The target is Alba, a DNA/RNA-binding protein from Archaea.

Target sequence: MTDTPIRNQQHNEKFKSETNEIFIGNKPFMKYVVASLMQLQKQENKEAVIKARGKFISRAVDIAEVTKKKLKETDNLELKEEIKIGTDSFKNTEGKDINVSTIDILLRKQ

Starting minibinder sequence: GIEKYLSREQLLDIFAQFAVNYMNNDDDEPFTAEFDEEFLDSLEPETARAVRKSGSYLYDKYKERDPDYAEESFKAFLDILEDYFDEEFQ

All structures and binding effects described here, however plausible, are computed predictions rather than measurements.

## Q17H, M23W, D36W and S73Y

In the starting binder, the first parent, Gln17 contacts target Phe15, Glu18 and Thr19, while Met23 lies against target Lys27, Lys31 and Tyr32. Binder Asp36 pairs with the backbone of target Lys14, and Ser73 grazes target Val34. What happens when all four become aromatic?

Result: Predicted binding is greatly reduced. The mutant has no reliable bound position. Crowding by the rings is possible, but no single mutation can be blamed.

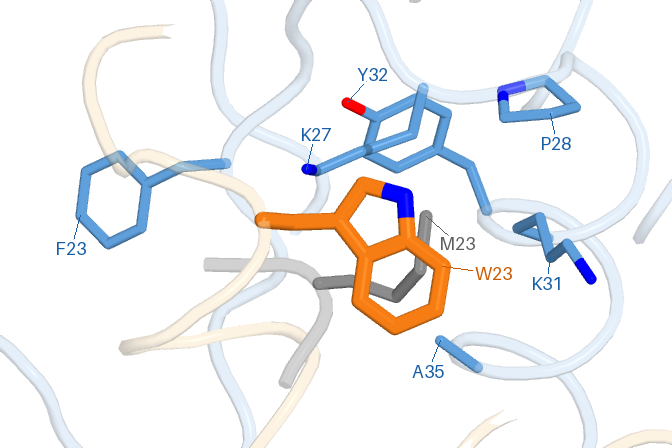
M23W, with the old side chain gray, the new one orange, and target residues including Lys27, Lys31 and Tyr32 blue. Throughout, dashed lines are the polar contacts of just the one model drawn; the text counts only contacts that most of the models share.

## L12P, M23Q, D27L and I80M

Binder Leu12 touches target Gln41, Asp27 forms a salt bridge with target Lys27, and Met23 and Ile80 both meet target Lys31. How does replacing them together fare?

Result: The combination is predicted to be very harmful, and its contacts are uncertain. Proline may disrupt helix 1, and leucine cannot keep the salt bridge, though these effects are not separated.

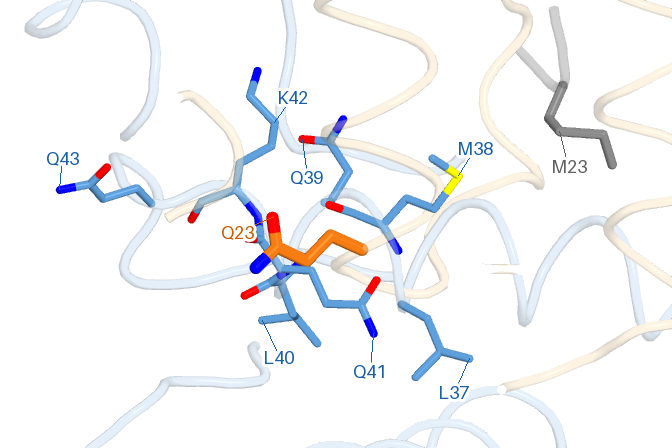
M23Q overlaid on the parent's pose, with target residues Leu37 through Gln43.

## N25Y

Binder Asn25, in the loop after helix 1, hydrogen-bonds through its backbone to target Lys27. What does tyrosine do here?

Result: Predicted affinity is lower, with no dependable placement. A backbone bond needs no particular side chain, so asparagine may matter for the shape of the turn.

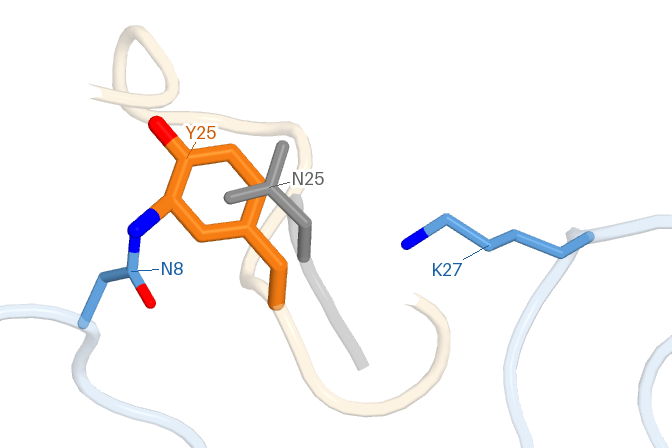
N25Y beside target Asn8 and Lys27.

## F77I

Phe77, on binder helix 4, rests against target Met38. How does isoleucine compare?

Result: The mutation is predicted to be harmful. Its contacts cannot be assigned, but a shorter, branched side chain may fill the space beside the methionine less well.

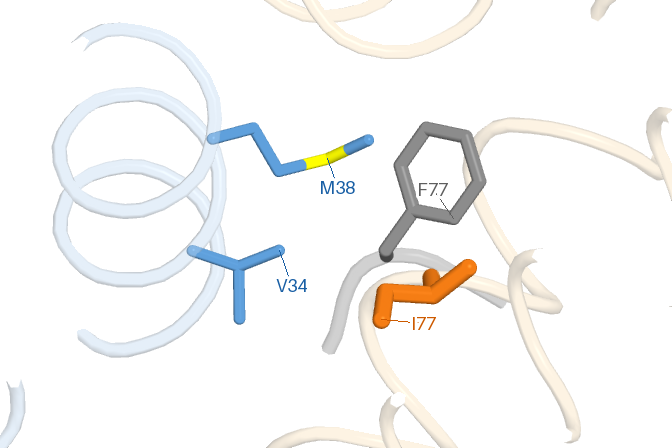
F77I with target Val34 and Met38.

## M23V

Near the end of binder helix 1, Met23 touches target Lys27, Lys31 and Tyr32, and its backbone hydrogen-bonds to that Lys27. What follows from shortening it to valine?

Result: Predicted binding is reduced, and the docking is uncertain. In this parent's arrangement, methionine's reach and flexibility may suit the target's lysine stems and tyrosine ring.

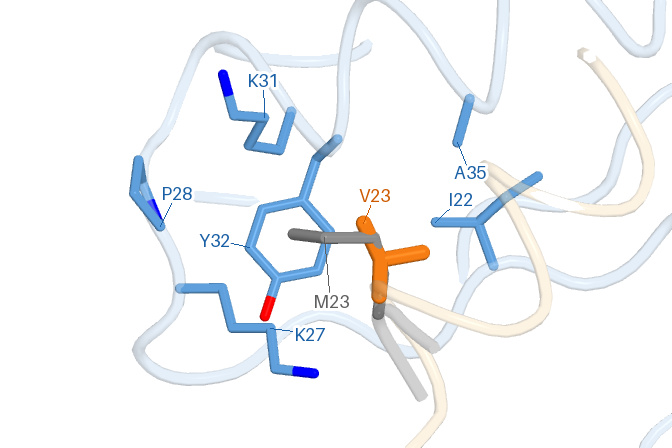
M23V near target Lys27, Lys31, Tyr32 and Ala35.

## D36N

Binder loop residue Asp36 touches target Lys14 and Phe15, bonds backbone to backbone with that lysine, and sits near the like charge of target Glu13. What if it becomes neutral asparagine?

Result: Predicted affinity is much lower, and no clear binding mode emerges. Attraction to target Lys14, or support for the loop's shape, may outweigh any repulsion from target Glu13.

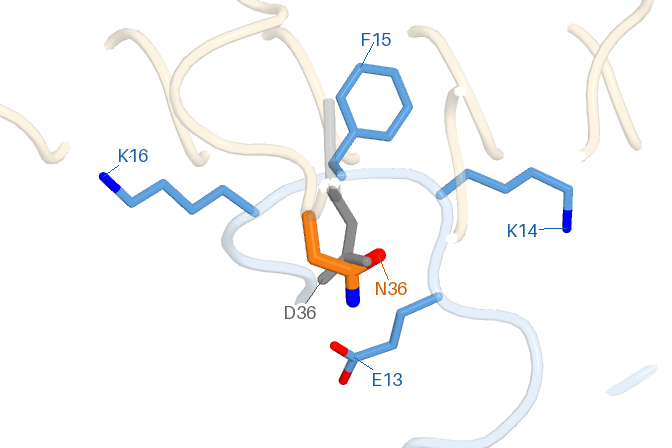
D36N superimposed on the parent's pose, with target Glu13, Lys14, Phe15 and Lys16.

## A16Y

Ala16, on binder helix 1, nestles against target Met38 and Lys42, with a backbone hydrogen bond to target Gln39. What is the effect of tyrosine?

Result: A16Y is predicted to be very harmful. The model cannot place the mutant reliably, probably because a large ring keeps the binder and target helices apart.

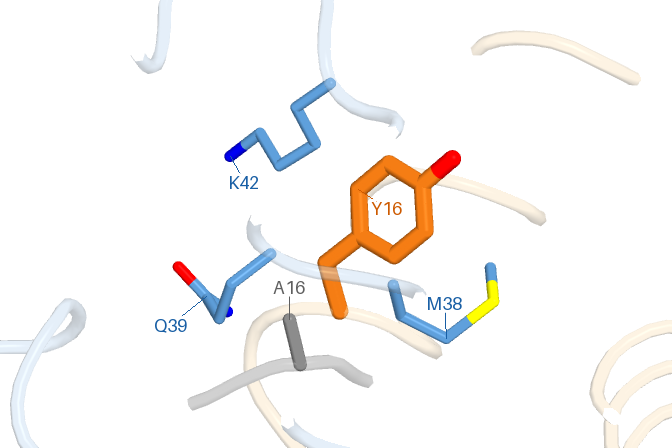
A16Y among target Met38, Gln39 and Lys42.

## F15D

The binder's Phe15, also on helix 1, only brushes target Met38. How does aspartate fare in its place?

Result: Predicted binding is sharply reduced, leaving the pose unresolved. So light a contact hardly explains the loss; the ring may also support the binder's core, where a charge would be costly.

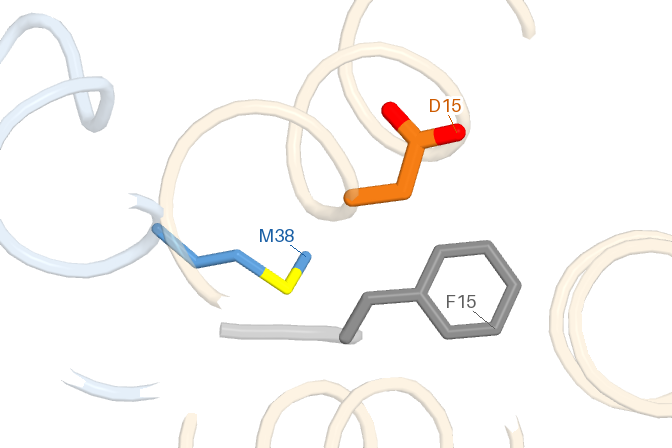
F15D overlaid on the parent's pose, beside target Met38.

## A19G

Ala19, on binder helix 1, meets target Ala35. What happens when glycine takes its place?

Result: The mutant's predicted affinity is far lower, and its placement is doubtful. Losing the methyl group likely removes a snug contact and makes the helix less stable.

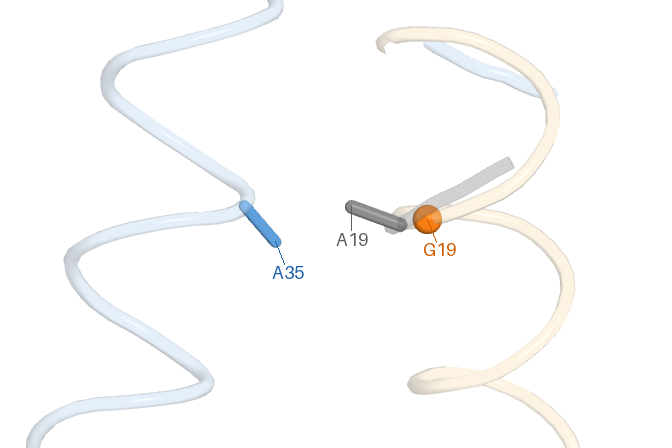
A19G opposite target Ala35.

## Q17R

Gln17, on binder helix 1, lies against target Phe15 and Glu18 and hydrogen-bonds to the backbone of target Thr19. What does arginine do?

Result: It is predicted to be very harmful, with no trustworthy pose. Despite the nearby glutamate, the longer side chain may fit poorly where glutamine reaches the target backbone.

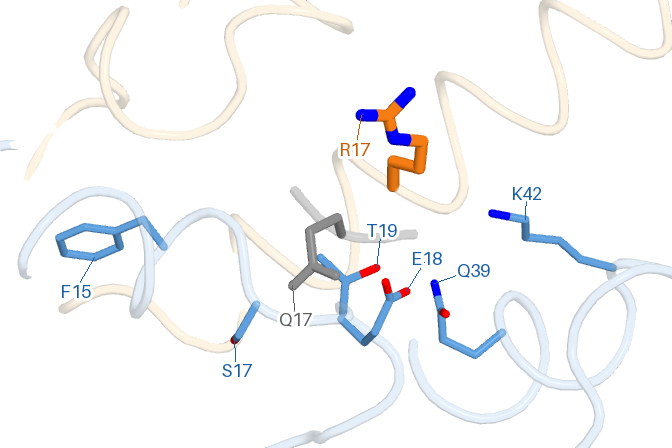
Q17R with target residues including Phe15, Glu18 and Thr19.

## I80N

Ile80, on binder helix 4, leans on target Lys31. How does polar asparagine compare?

Result: Predicted binding is greatly improved, and this mutant becomes the parent. Asn80 has no stable target contact, but the binder shifts. Its Phe15 now meets target Val34, and the backbones of its Tyr22 and Tyr62 hydrogen-bond to target Lys27 and Lys31, respectively. Binder Ile14 leaves target Lys14 and Phe15, and binder Asp13 loses its packing against target Lys42. The gain seems indirect, perhaps because removing isoleucine lets target Lys31 find a polar partner.

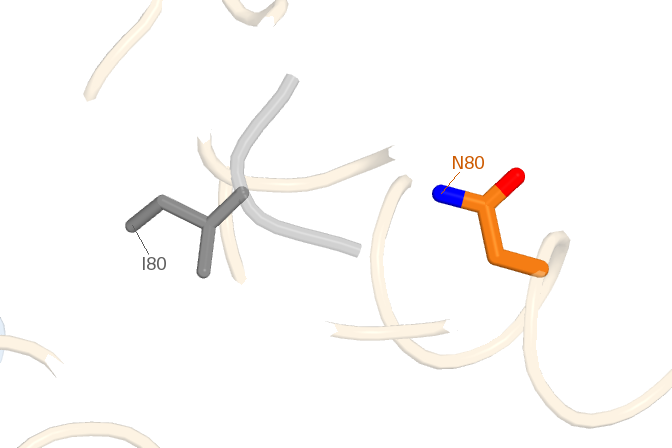
I80N with the previous binder overlaid on the new pose and no target residue near enough to draw.

## M23L, N24L, E34K and A70I

Binder Met23 still touches target Lys27, Lys31 and Tyr32, while Asn24 hydrogen-bonds to the backbone of target Glu21 and Phe23. Binder loop residue Glu34 has no consistent partner, and Ala70 grazes target Val34. What comes of changing all four?

Result: Predicted affinity is much lower, and the bound arrangement is unclear. Leucine cannot make asparagine's side-chain bonds to the target strand, a plausible cost, although the other mutations may contribute.

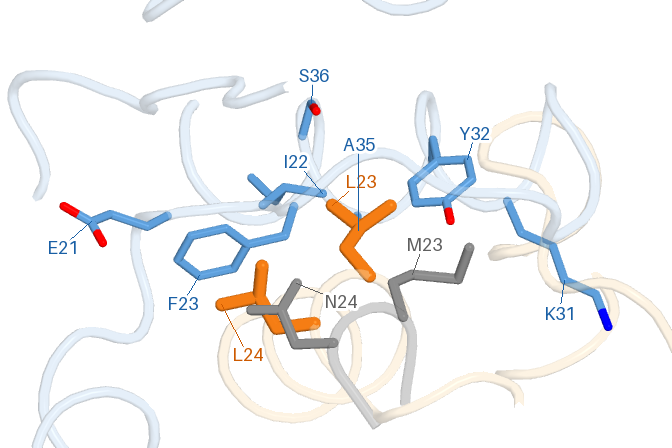
M23L and N24L overlaid on the parent's pose, near target Glu21, Phe23, Lys31 and Tyr32.

## M23L

Besides touching target Lys27, Lys31 and Tyr32, binder Met23 has a backbone hydrogen bond to target Arg7 in this parent. What does leucine do alone?

Result: M23L is predicted to be very harmful. Leu23 keeps the three packing partners, but the Arg7 bond disappears and binder Ala19 parts from target Ala35. Leucine's shape may hinder close seating of the helix, and could account for much of the preceding mutant's loss.

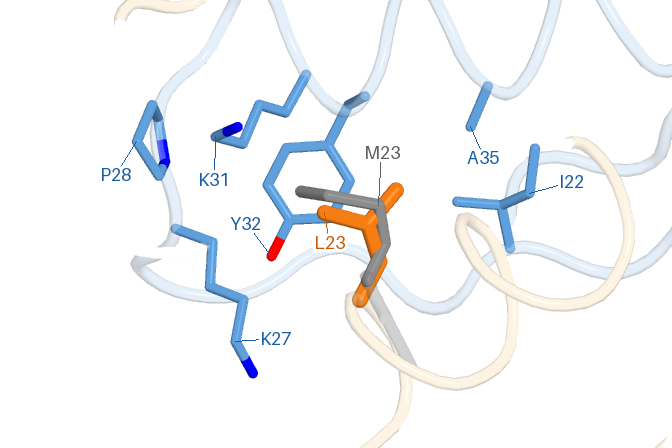
M23L facing target Lys27, Lys31, Tyr32 and Ala35.

## R65V

Arg65, in a binder loop, makes only glancing contact with target Lys31. What if it becomes valine?

Result: Predicted affinity is higher, so R65V joins I80N in the parent. The backbone of Val65 hydrogen-bonds to target Lys31. Removing a positive charge plausibly lets the lysine approach the loop.

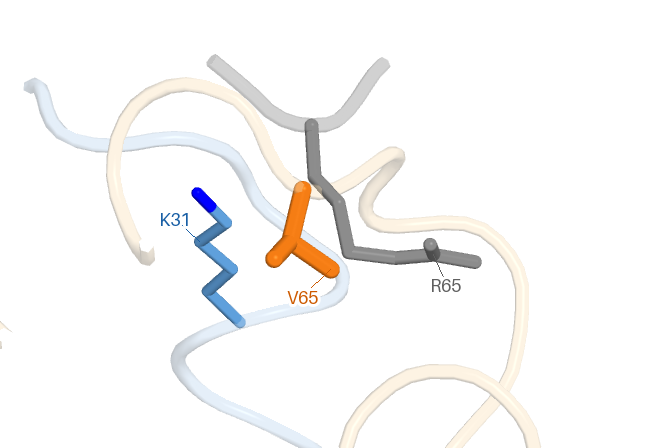
R65V next to target Lys31.

## L12R

Leu12, on binder helix 1, now sits against target Met38. How does arginine fare?

Result: Predicted binding is essentially unchanged, and the parent keeps leucine. Arg12 retains the Met38 contact and adds a hydrogen bond to target Gln41, which may gain little over bonding to water.

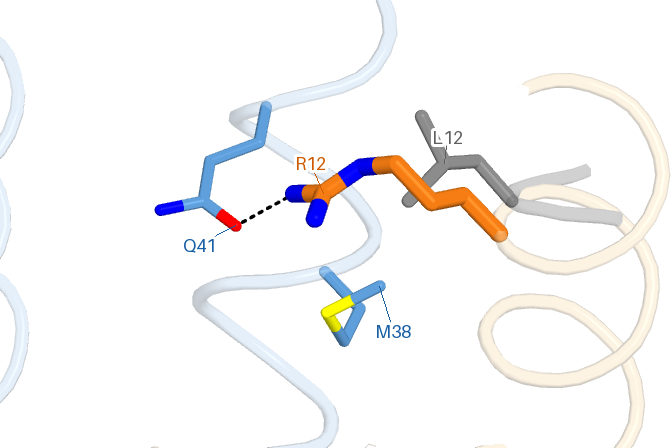
L12R with target Met38 and Gln41.

## A33I

Binder loop residue Ala33 has no lasting contact with the target. What does the larger isoleucine do?

Result: The mutation is predicted to be harmless but offers no clear gain and is not kept. Ile33 also finds no regular partner, which probably explains the indifference.

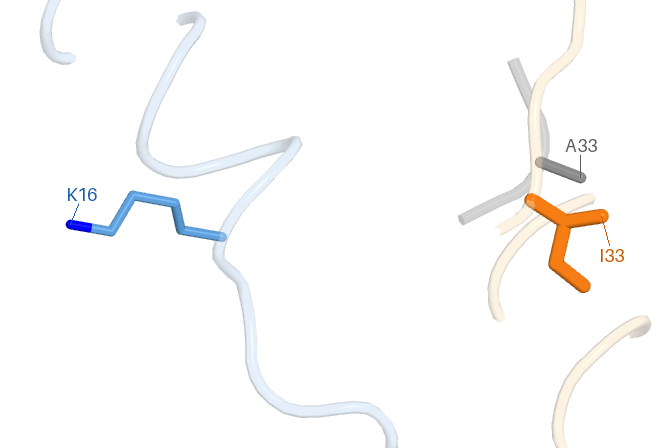
A33I near target Lys16.

## L12R, M23V, T47V and Y69D

Binder Leu12 touches target Met38, and Met23 touches target Lys27, Lys31 and Tyr32. Neither Thr47 on binder helix 3 nor Tyr69 in a binder loop engages the target consistently. How do these four mutations fare together?

Result: The set is predicted to be helpful, and all four are carried forward. The binder shifts, with Val23 against target Lys31, Tyr32 and Ala35. Binder Tyr22 gains contact with target Lys31, while binder Pro67 leaves target Pro28. Arg12 just brushes target Met38, Asp69 grazes target Val34, and Val47 has no stable contact.

No one mutation earns the credit. Alone, L12R leaves predicted binding unchanged, and M23V reduces it in the starting design, suggesting that valine's fit depends on the surrounding sequence and pose.

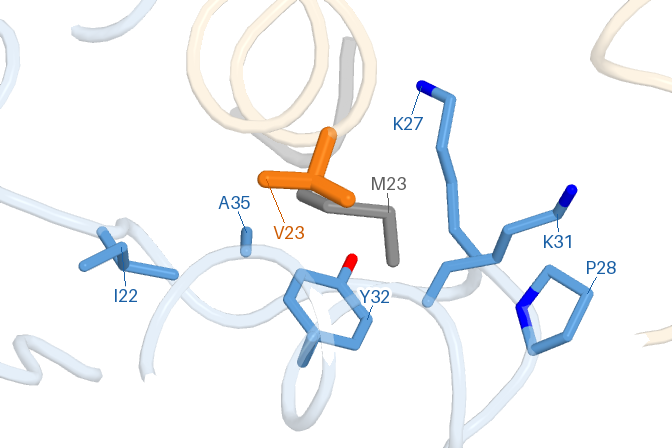
M23V with target residues including Lys27, Lys31, Tyr32 and Ala35.

## What does this target want from a binder?

The best design in the series carries L12R, M23V, T47V, R65V, Y69D and I80N. Its predicted binding is greatly improved over the start, and its interface is modelled with confidence.

Final sequence: GIEKYLSREQLRDIFAQFAVNYVNNDDDEPFTAEFDEEFLDSLEPEVARAVRKSGSYLYDKYKEVDPDDAEESFKAFLDNLEDYFDEEFQ

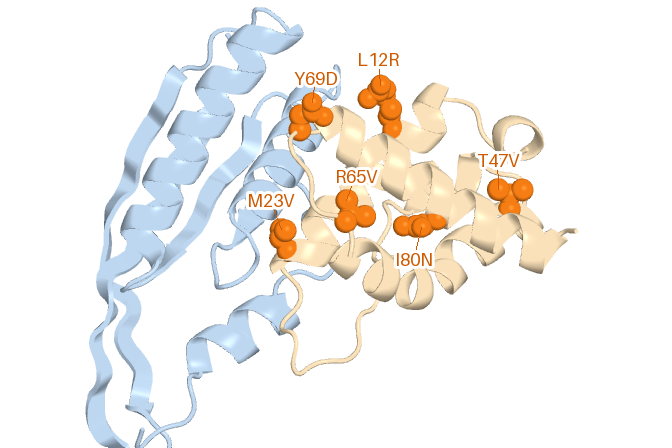
The whole final complex, with the target pale blue, the binder pale orange, and side chains that differ from the start as orange spheres.

The predictions favor a binder helix seated closely against the target helix bearing Val34, Ala35, Met38 and Gln39. Binder Ala16 and Ala19 supply small side chains at the center, flanked by hydrophobic Phe15 and Val20. On binder helix 4, small Ala70 and Ser73 cover target Val34. Binder position 23 takes a hydrophobic side chain matched to the pose: methionine fares better than either single replacement, yet valine serves in the final combination.

Polar contacts surround this patch. The amide of binder Asn24 bonds to the target strand at Glu21 and Phe23, and binder Asp13 and Asp27 form salt bridges with target Lys42 and Lys27, respectively. Target Lys27 also bonds to the backbones of binder Tyr22 and Asn25, and target Lys31 to those of binder Tyr62 and Val65. The models prefer asparagine to isoleucine at binder position 80 and valine to arginine at 65, possibly because both give target Lys31 access to backbone partners.

The predictions disfavor bulk at binder position 16, glycine at 19, aspartate at 15 and leucine at 23. In the starting design they also disfavor Q17R, N25Y, D36N and F77I, so even conservative swaps can be costly. An extra hydrogen bond at binder position 12 or a larger side chain at 33 brings no clear predicted gain by itself.